# Fitting a helical minibinder to a BamE domain

An exposed β-sheet poses a mixed chemical problem. Its greasy side chains favor being covered, while the polar groups among them need water or a new hydrogen-bond partner. Here that surface belonged to an outer membrane protein assembly factor BamE domain-containing protein from an unclassified Bosea.

Target sequence: MNEEFTRGFVMDDELIAKVRPGMDVQTVLTTLGTPSTTSTVGNRTFYYISQTVRRRFQFQDFTVIDQRVLVIYFNKAFKVERIANYGLQDGVIFDFISRTTPAGGEEQSFLRNLFRGVTKFNPLGS

Starting binder, 64 residues long: SPEEELEFLLKRIEFLYLVHEKIMEDDYQILKDAGYSEEEIEEILEEMDEDFENMIEELIEEYQ

Modelled complex:
């Protein structure tokens, strides 16, 4: 018997549509709630992450079958500058606000930097 | 289960890296269209990479 549910942020199109460029950060927090994670050095970005998990039979572990992320970019004045909503389907990253694009390339310089052992601590209250 | 939670984390990280690459591509084009020089674009994208690495680090720390 299939069991399927969503973990994390619930993608509510009506709530997401309320977030517009120029909106201040406090209003975004009131509208969407606490983000799943943030970037606060250099880029001021909220990430709202959703994972859908499923198992076909009760004796199996759940696996991730879908993932989405709503990304809210803020400018230096803490106003919304850009909104993007990404998903992955059949190996293709697509943006629900614009068009589907192919999954990213294999060579990524920031992945190499990650594996060089970055030790920077980010104290975003958690 | 702990095995399920680890799988969820690893899938989330994998997904976020793919999204980050897409964001970098889109932002490169936006900045280029806005008239930024290649040097200015590179500096901005490097800062975005650093921010992304910090965010991933935080996700891993929260799991532990």

All structures and outcomes here were predicted, not measured, and real binding may differ.

The binder's first helix began along the target's strands, with its second helix covering an adjoining patch. Each trial made swaps in the template, meaning the best design so far.

## The first helix against the sheet

Trial 1 changed Leu16 to Phe in the first helix and Glu61 to Leu in the second, and computed binding went down. Phe16 kept leucine's contact with target Ile49 and added Val69, but the binder shifted, perhaps to accommodate the ring. Position 61 had no lasting target contact, though its swap may have contributed.

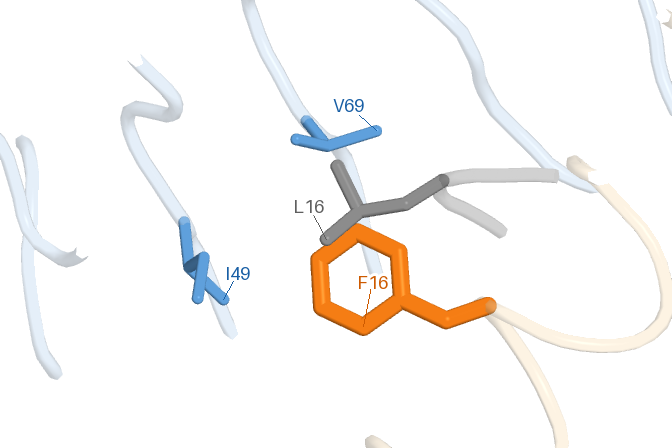
Leu16 to Phe, with the old side chain gray, the new one orange, and target Ile49 and Val69 blue. Throughout, dashed lines are the polar contacts of just the one model drawn; some don't hold up in repeat predictions, and the text doesn't count them.

Trial 2 combined Phe8 to Tyr, Val19 to Arg and Glu61 to Val, and came out far behind in the prediction. In the template, Phe8 lay among target Arg7, Val53, Phe62 and Val64, while Val19 met target Val69 and Tyr86. The variant could not be placed reliably. Burying a hydroxyl or a charge in these largely greasy spots may have been costly.

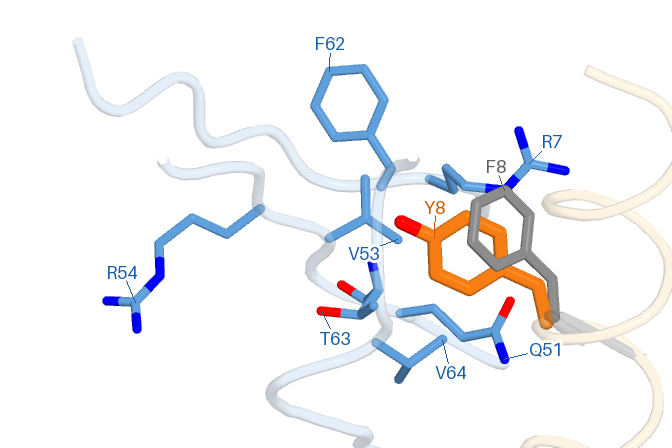
Phe8 to Tyr, overlaid on the template's pose near target Arg7, Val53, Phe62 and Val64.

With Arg12 to Tyr and Phe15 to Tyr in trial 3, computed binding fell steeply. Arg12 had hydrogen-bonded to target Gln51, and Phe15, a helical turn away, had nestled among target Gln67, Arg68, Val69, Gly87, Leu88 and Ile93. No trustworthy arrangement emerged to show what either tyrosine did.

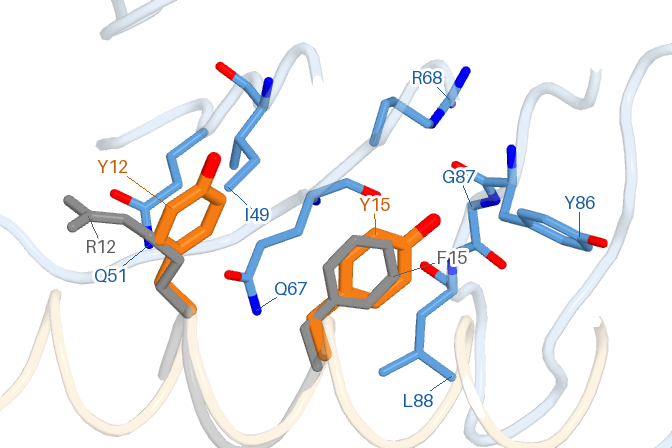
Arg12 to Tyr and Phe15 to Tyr, overlaid on the template's pose near target Gln51, Gln67 and Leu88.

Trial 4 made three swaps, Phe15 to His, Leu18 to Tyr and Met48 to His, and landed far behind in the prediction. Leu18 had joined Phe15 in covering target Leu88 and Ile93, whereas Met48 had no regular target partner. The new placement was uncertain, but more polar rings plausibly suited that hydrocarbon patch poorly.

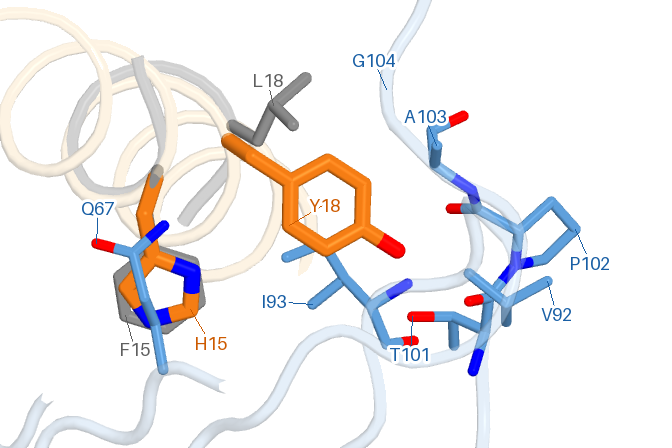
Phe15 to His and Leu18 to Tyr, overlaid on the template's pose near target Gln67 and Ile93.

Computed binding went down in trial 5, which paired Phe15 to Leu with Tyr17 to Asp. Leu15 retained only target Gln67 and Val69 from the ring's broad footprint, suggesting that size mattered as well as greasiness. Position 17 stayed off the interface, although aspartate there could have weakened the helix.

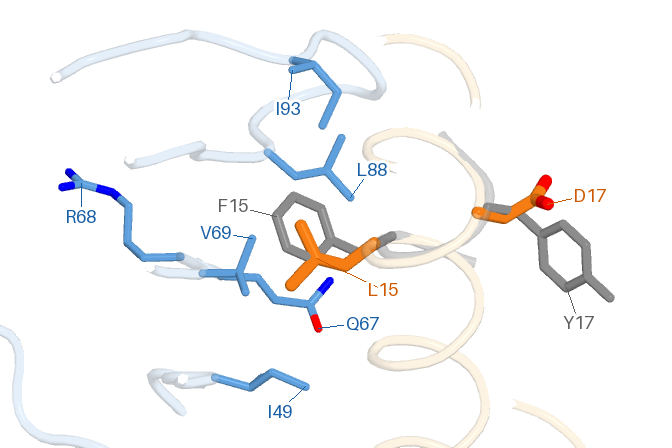
Phe15 to Leu and Tyr17 to Asp, with target Gln67, Val69, Leu88 and Ile93.

Trial 6, Phe15 to Tyr with Asp51 to Val, came out far behind in the prediction. Tyr15 kept most of the old contacts and hydrogen-bonded to the target backbone at Gln67, Tyr86 and Gly87. However, the binder moved and its Leu18 lost target Leu88. On the second helix, Val51 touched target Val41 as aspartate had. The new hydrogen bonds may not have repaid the cost of stripping water from the hydroxyl.

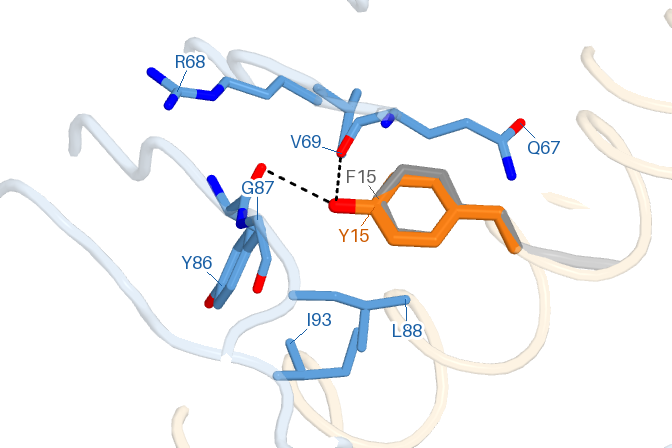
Phe15 to Tyr beside target Gln67, Tyr86 and Gly87.

## The flanks of the sheet contact

In trial 7, Leu18 to Glu and Met55 to Phe lowered computed binding. Glu18 held on to target Ile93 but lost Leu88, and Phe55, on the second helix, kept target Thr37 but lost Tyr47. The binder also shifted. A carboxylate is a poor cover for hydrocarbon, and a rigid ring may have fitted less readily than flexible methionine.

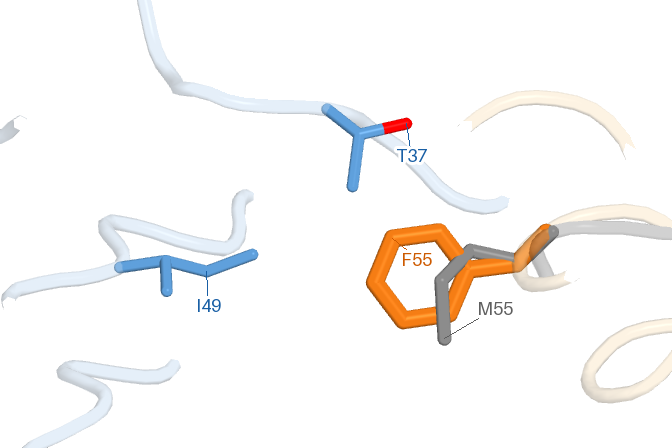
Met55 to Phe with target Thr37 and Ile49.

Trial 8 brought Glu21 to Gln, Lys22 to Glu and Glu47 to Val, and computed binding dropped sharply. Of the original residues, only Lys22 had consistently touched the target, at Tyr86 and Ile93. Losing lysine's long hydrocarbon stem might have mattered, but the variant's position was too uncertain to tell.

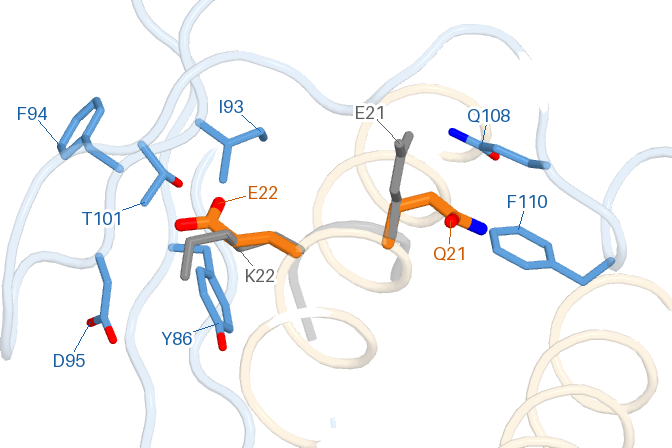
Lys22 to Glu and Glu21 to Gln, overlaid on the template's pose near target Tyr86 and Ile93.

Trial 9 changed Leu9 to Phe and Glu42 to Gln, one in each helix, and came out ahead in the prediction. Neither position engaged the target steadily before or after. The binder shifted and its Met55 gained target Thr38, but the contacts offered no clear explanation. Both swaps entered the template.

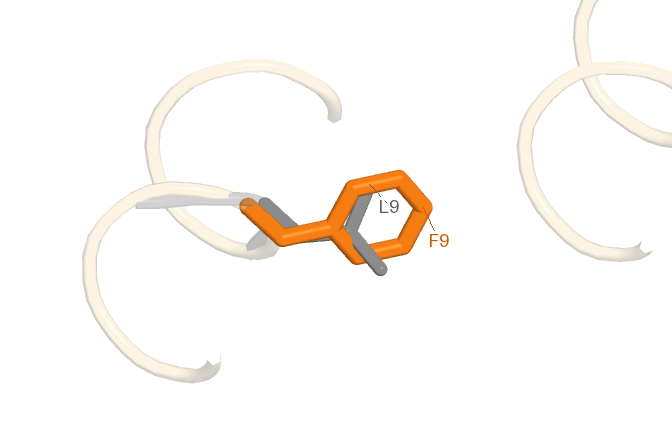
Leu9 to Phe, with no target residue near enough to draw.

## Along the first helix's inner face

Phe15 to Asn and Ala34 to Met sent computed binding far down in trial 10. Asn15 reached only target Gln67 and Leu88 in a shifted complex, while position 34 made no stable contact either way. A small amide probably left much of the ring's patch uncovered.

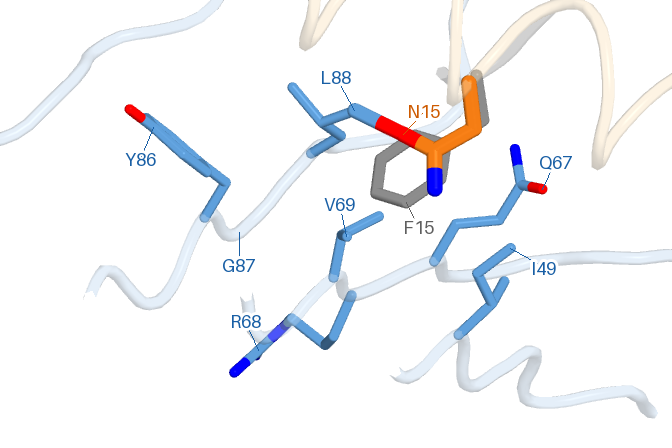
Phe15 to Asn among target Gln67, Val69 and Leu88.

Trial 11 tried Arg12 to Thr with the reversal Gln42 to Glu, and finished about level in the prediction. Like arginine, Thr12 touched target Ile49, and it formed a hydrogen bond with target Gln51. A short polar side chain thus seemed tolerable there. The template stayed unchanged.

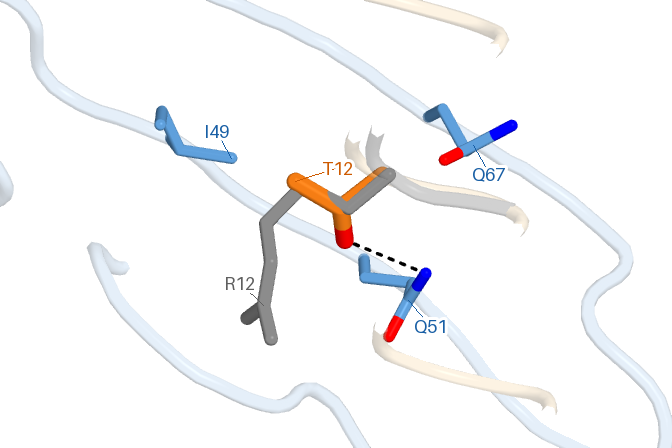
Arg12 to Thr with target Ile49, Gln51 and Gln67.

Trial 12 paired Phe8 to His with Lys22 to Asn and fell far behind in the prediction. His8 gained a hydrogen bond to the backbone of target Phe62 but lost target Arg7 and Thr63. Asn22 hydrogen-bonded to target Tyr86 but lost Ile93. As the binder shifted, the added polar bonds apparently failed to make up for lost packing.

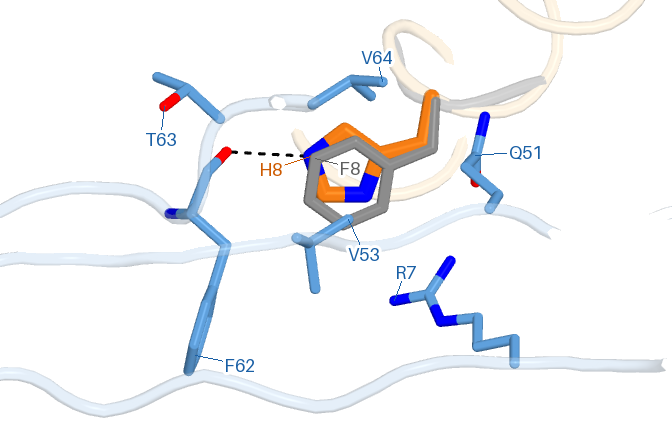
Phe8 to His beside target Arg7, Val53, Phe62 and Val64.

In trial 13, Glu4 to Ile, Lys11 to Met and Tyr63 to Phe raised computed binding. Glu4 had sat close to the similarly negative target Asp61. Ile4 still touched that residue without the repulsion, though it gave up its contacts with target Phe62. Met11 offered an uncharged chain to target Val64, which lysine had also touched, and position 63 stayed off the interface. Charge relief was a plausible cause, but no swap was isolated. All three were carried forward.

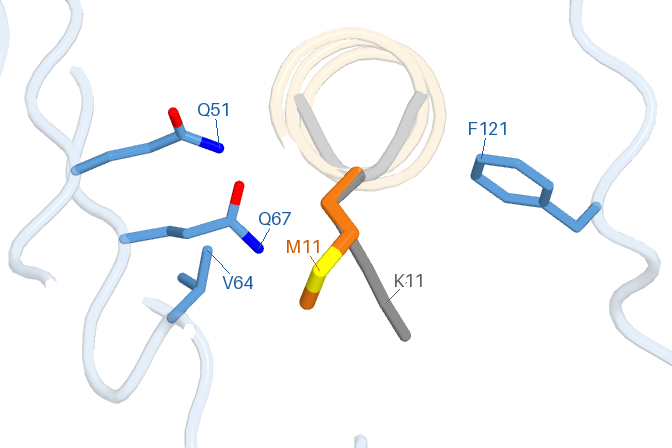
Lys11 to Met near target Val64 and Gln67.

## The second helix and the neighboring strands

Trial 14, Lys22 to Ser with Met55 to Tyr, drove computed binding far down. Lys22 had rested against target Ile93, and Met55 against target Thr37, Thr38, Ser39 and Tyr47. Serine may have been too short and tyrosine too bulky, though there was no dependable structure to check.

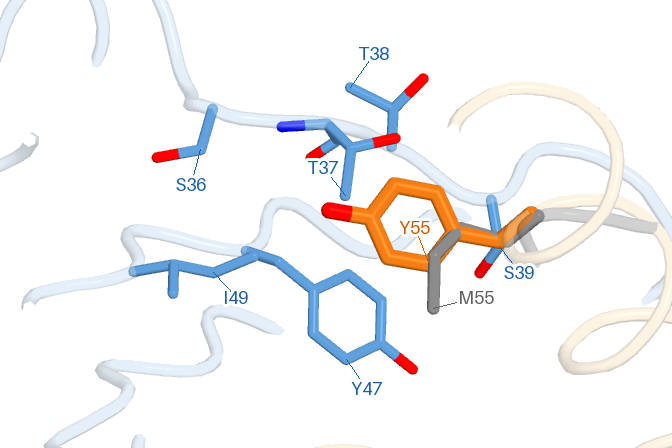
Met55 to Tyr, overlaid on the template's pose near target Thr37, Thr38, Ser39 and Tyr47.

Arg12 to Leu and Ile60 to Trp left trial 15 behind in the prediction. Leu12 kept target Ile49 and removed a positive charge near target Arg7, but lost the hydrogen bond to target Gln51. Since threonine had made that bond, polarity may have been useful here. Position 60 had no persistent contact, yet an indirect effect remained possible.

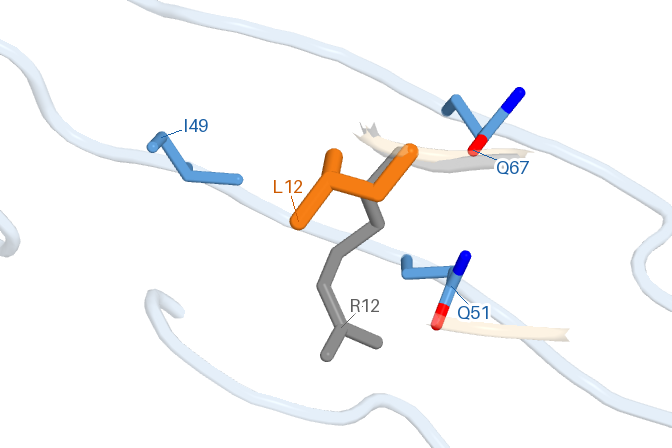
Arg12 to Leu with target Ile49, Gln51 and Gln67.

Trial 16 changed Glu25 to Ser and Glu58 to Arg, and computed binding went up. On the second helix, Glu58 had only grazed target Thr38. Arg58 hydrogen-bonded to target Thr37 and Thr38, including the latter's backbone. Arginine's reach and hydrogen-bond donors probably suited these threonines, although Ser25, off the interface, could also have helped. Both swaps were kept.

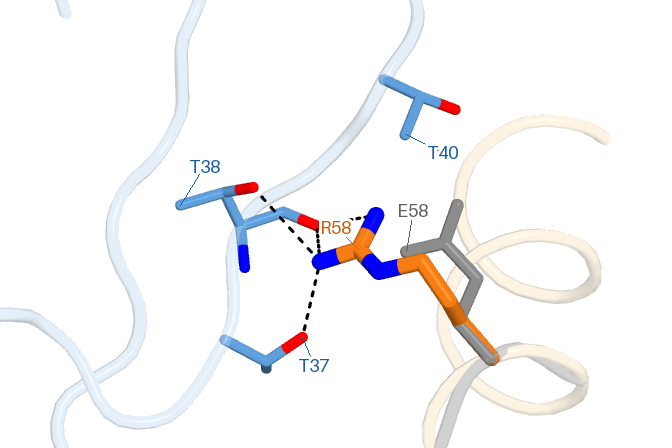
Glu58 to Arg beside target Thr37, Thr38 and Thr40.

## The whole interface

The design from trial 16 was the best overall, far ahead of the start in the prediction, with a confidently modelled interface. It carried Glu4 to Ile, Leu9 to Phe, Lys11 to Met, Glu25 to Ser, Glu42 to Gln, Glu58 to Arg and Tyr63 to Phe.

Final sequence: SPEIELEFFLMRIEFLYLVHEKIMSDDYQILKDAGYSEEEIQEILEEMDEDFENMIERLIEEFQ

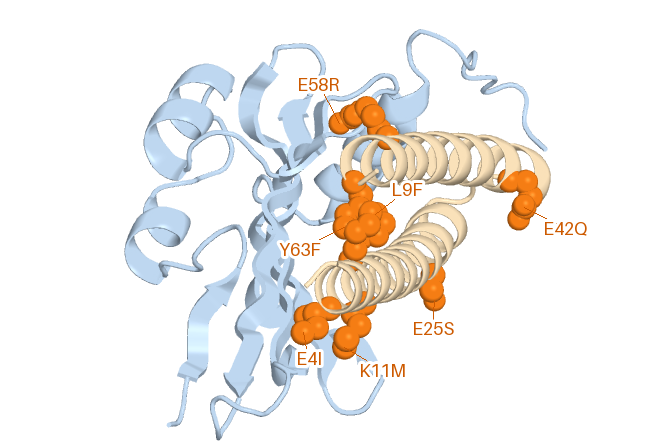
The final complex, with the target pale blue, the binder pale orange and the changed side chains as orange spheres.

Because swaps came in groups, the preferences at single positions remain inferences. The predictions favored phenylalanine at binder positions 8 and 15, covering the target patches around Phe62 and Val69. Binder Leu16, Leu18, Val19 and the long stem of Lys22 extended that greasy stripe, with flexible Met55 alongside. Around it, they favored uncharged side chains at binder positions 4 and 11, a polar one at 12 facing target Gln51, and a long hydrogen-bond donor at 58 facing target Thr37 and Thr38.

The predictions disfavored smaller or more polar replacements for those two phenylalanines, even ones that added hydrogen bonds. They also argued against charges at binder positions 18 and 19, shorter side chains at 22, and aromatic rings at 16 and 55.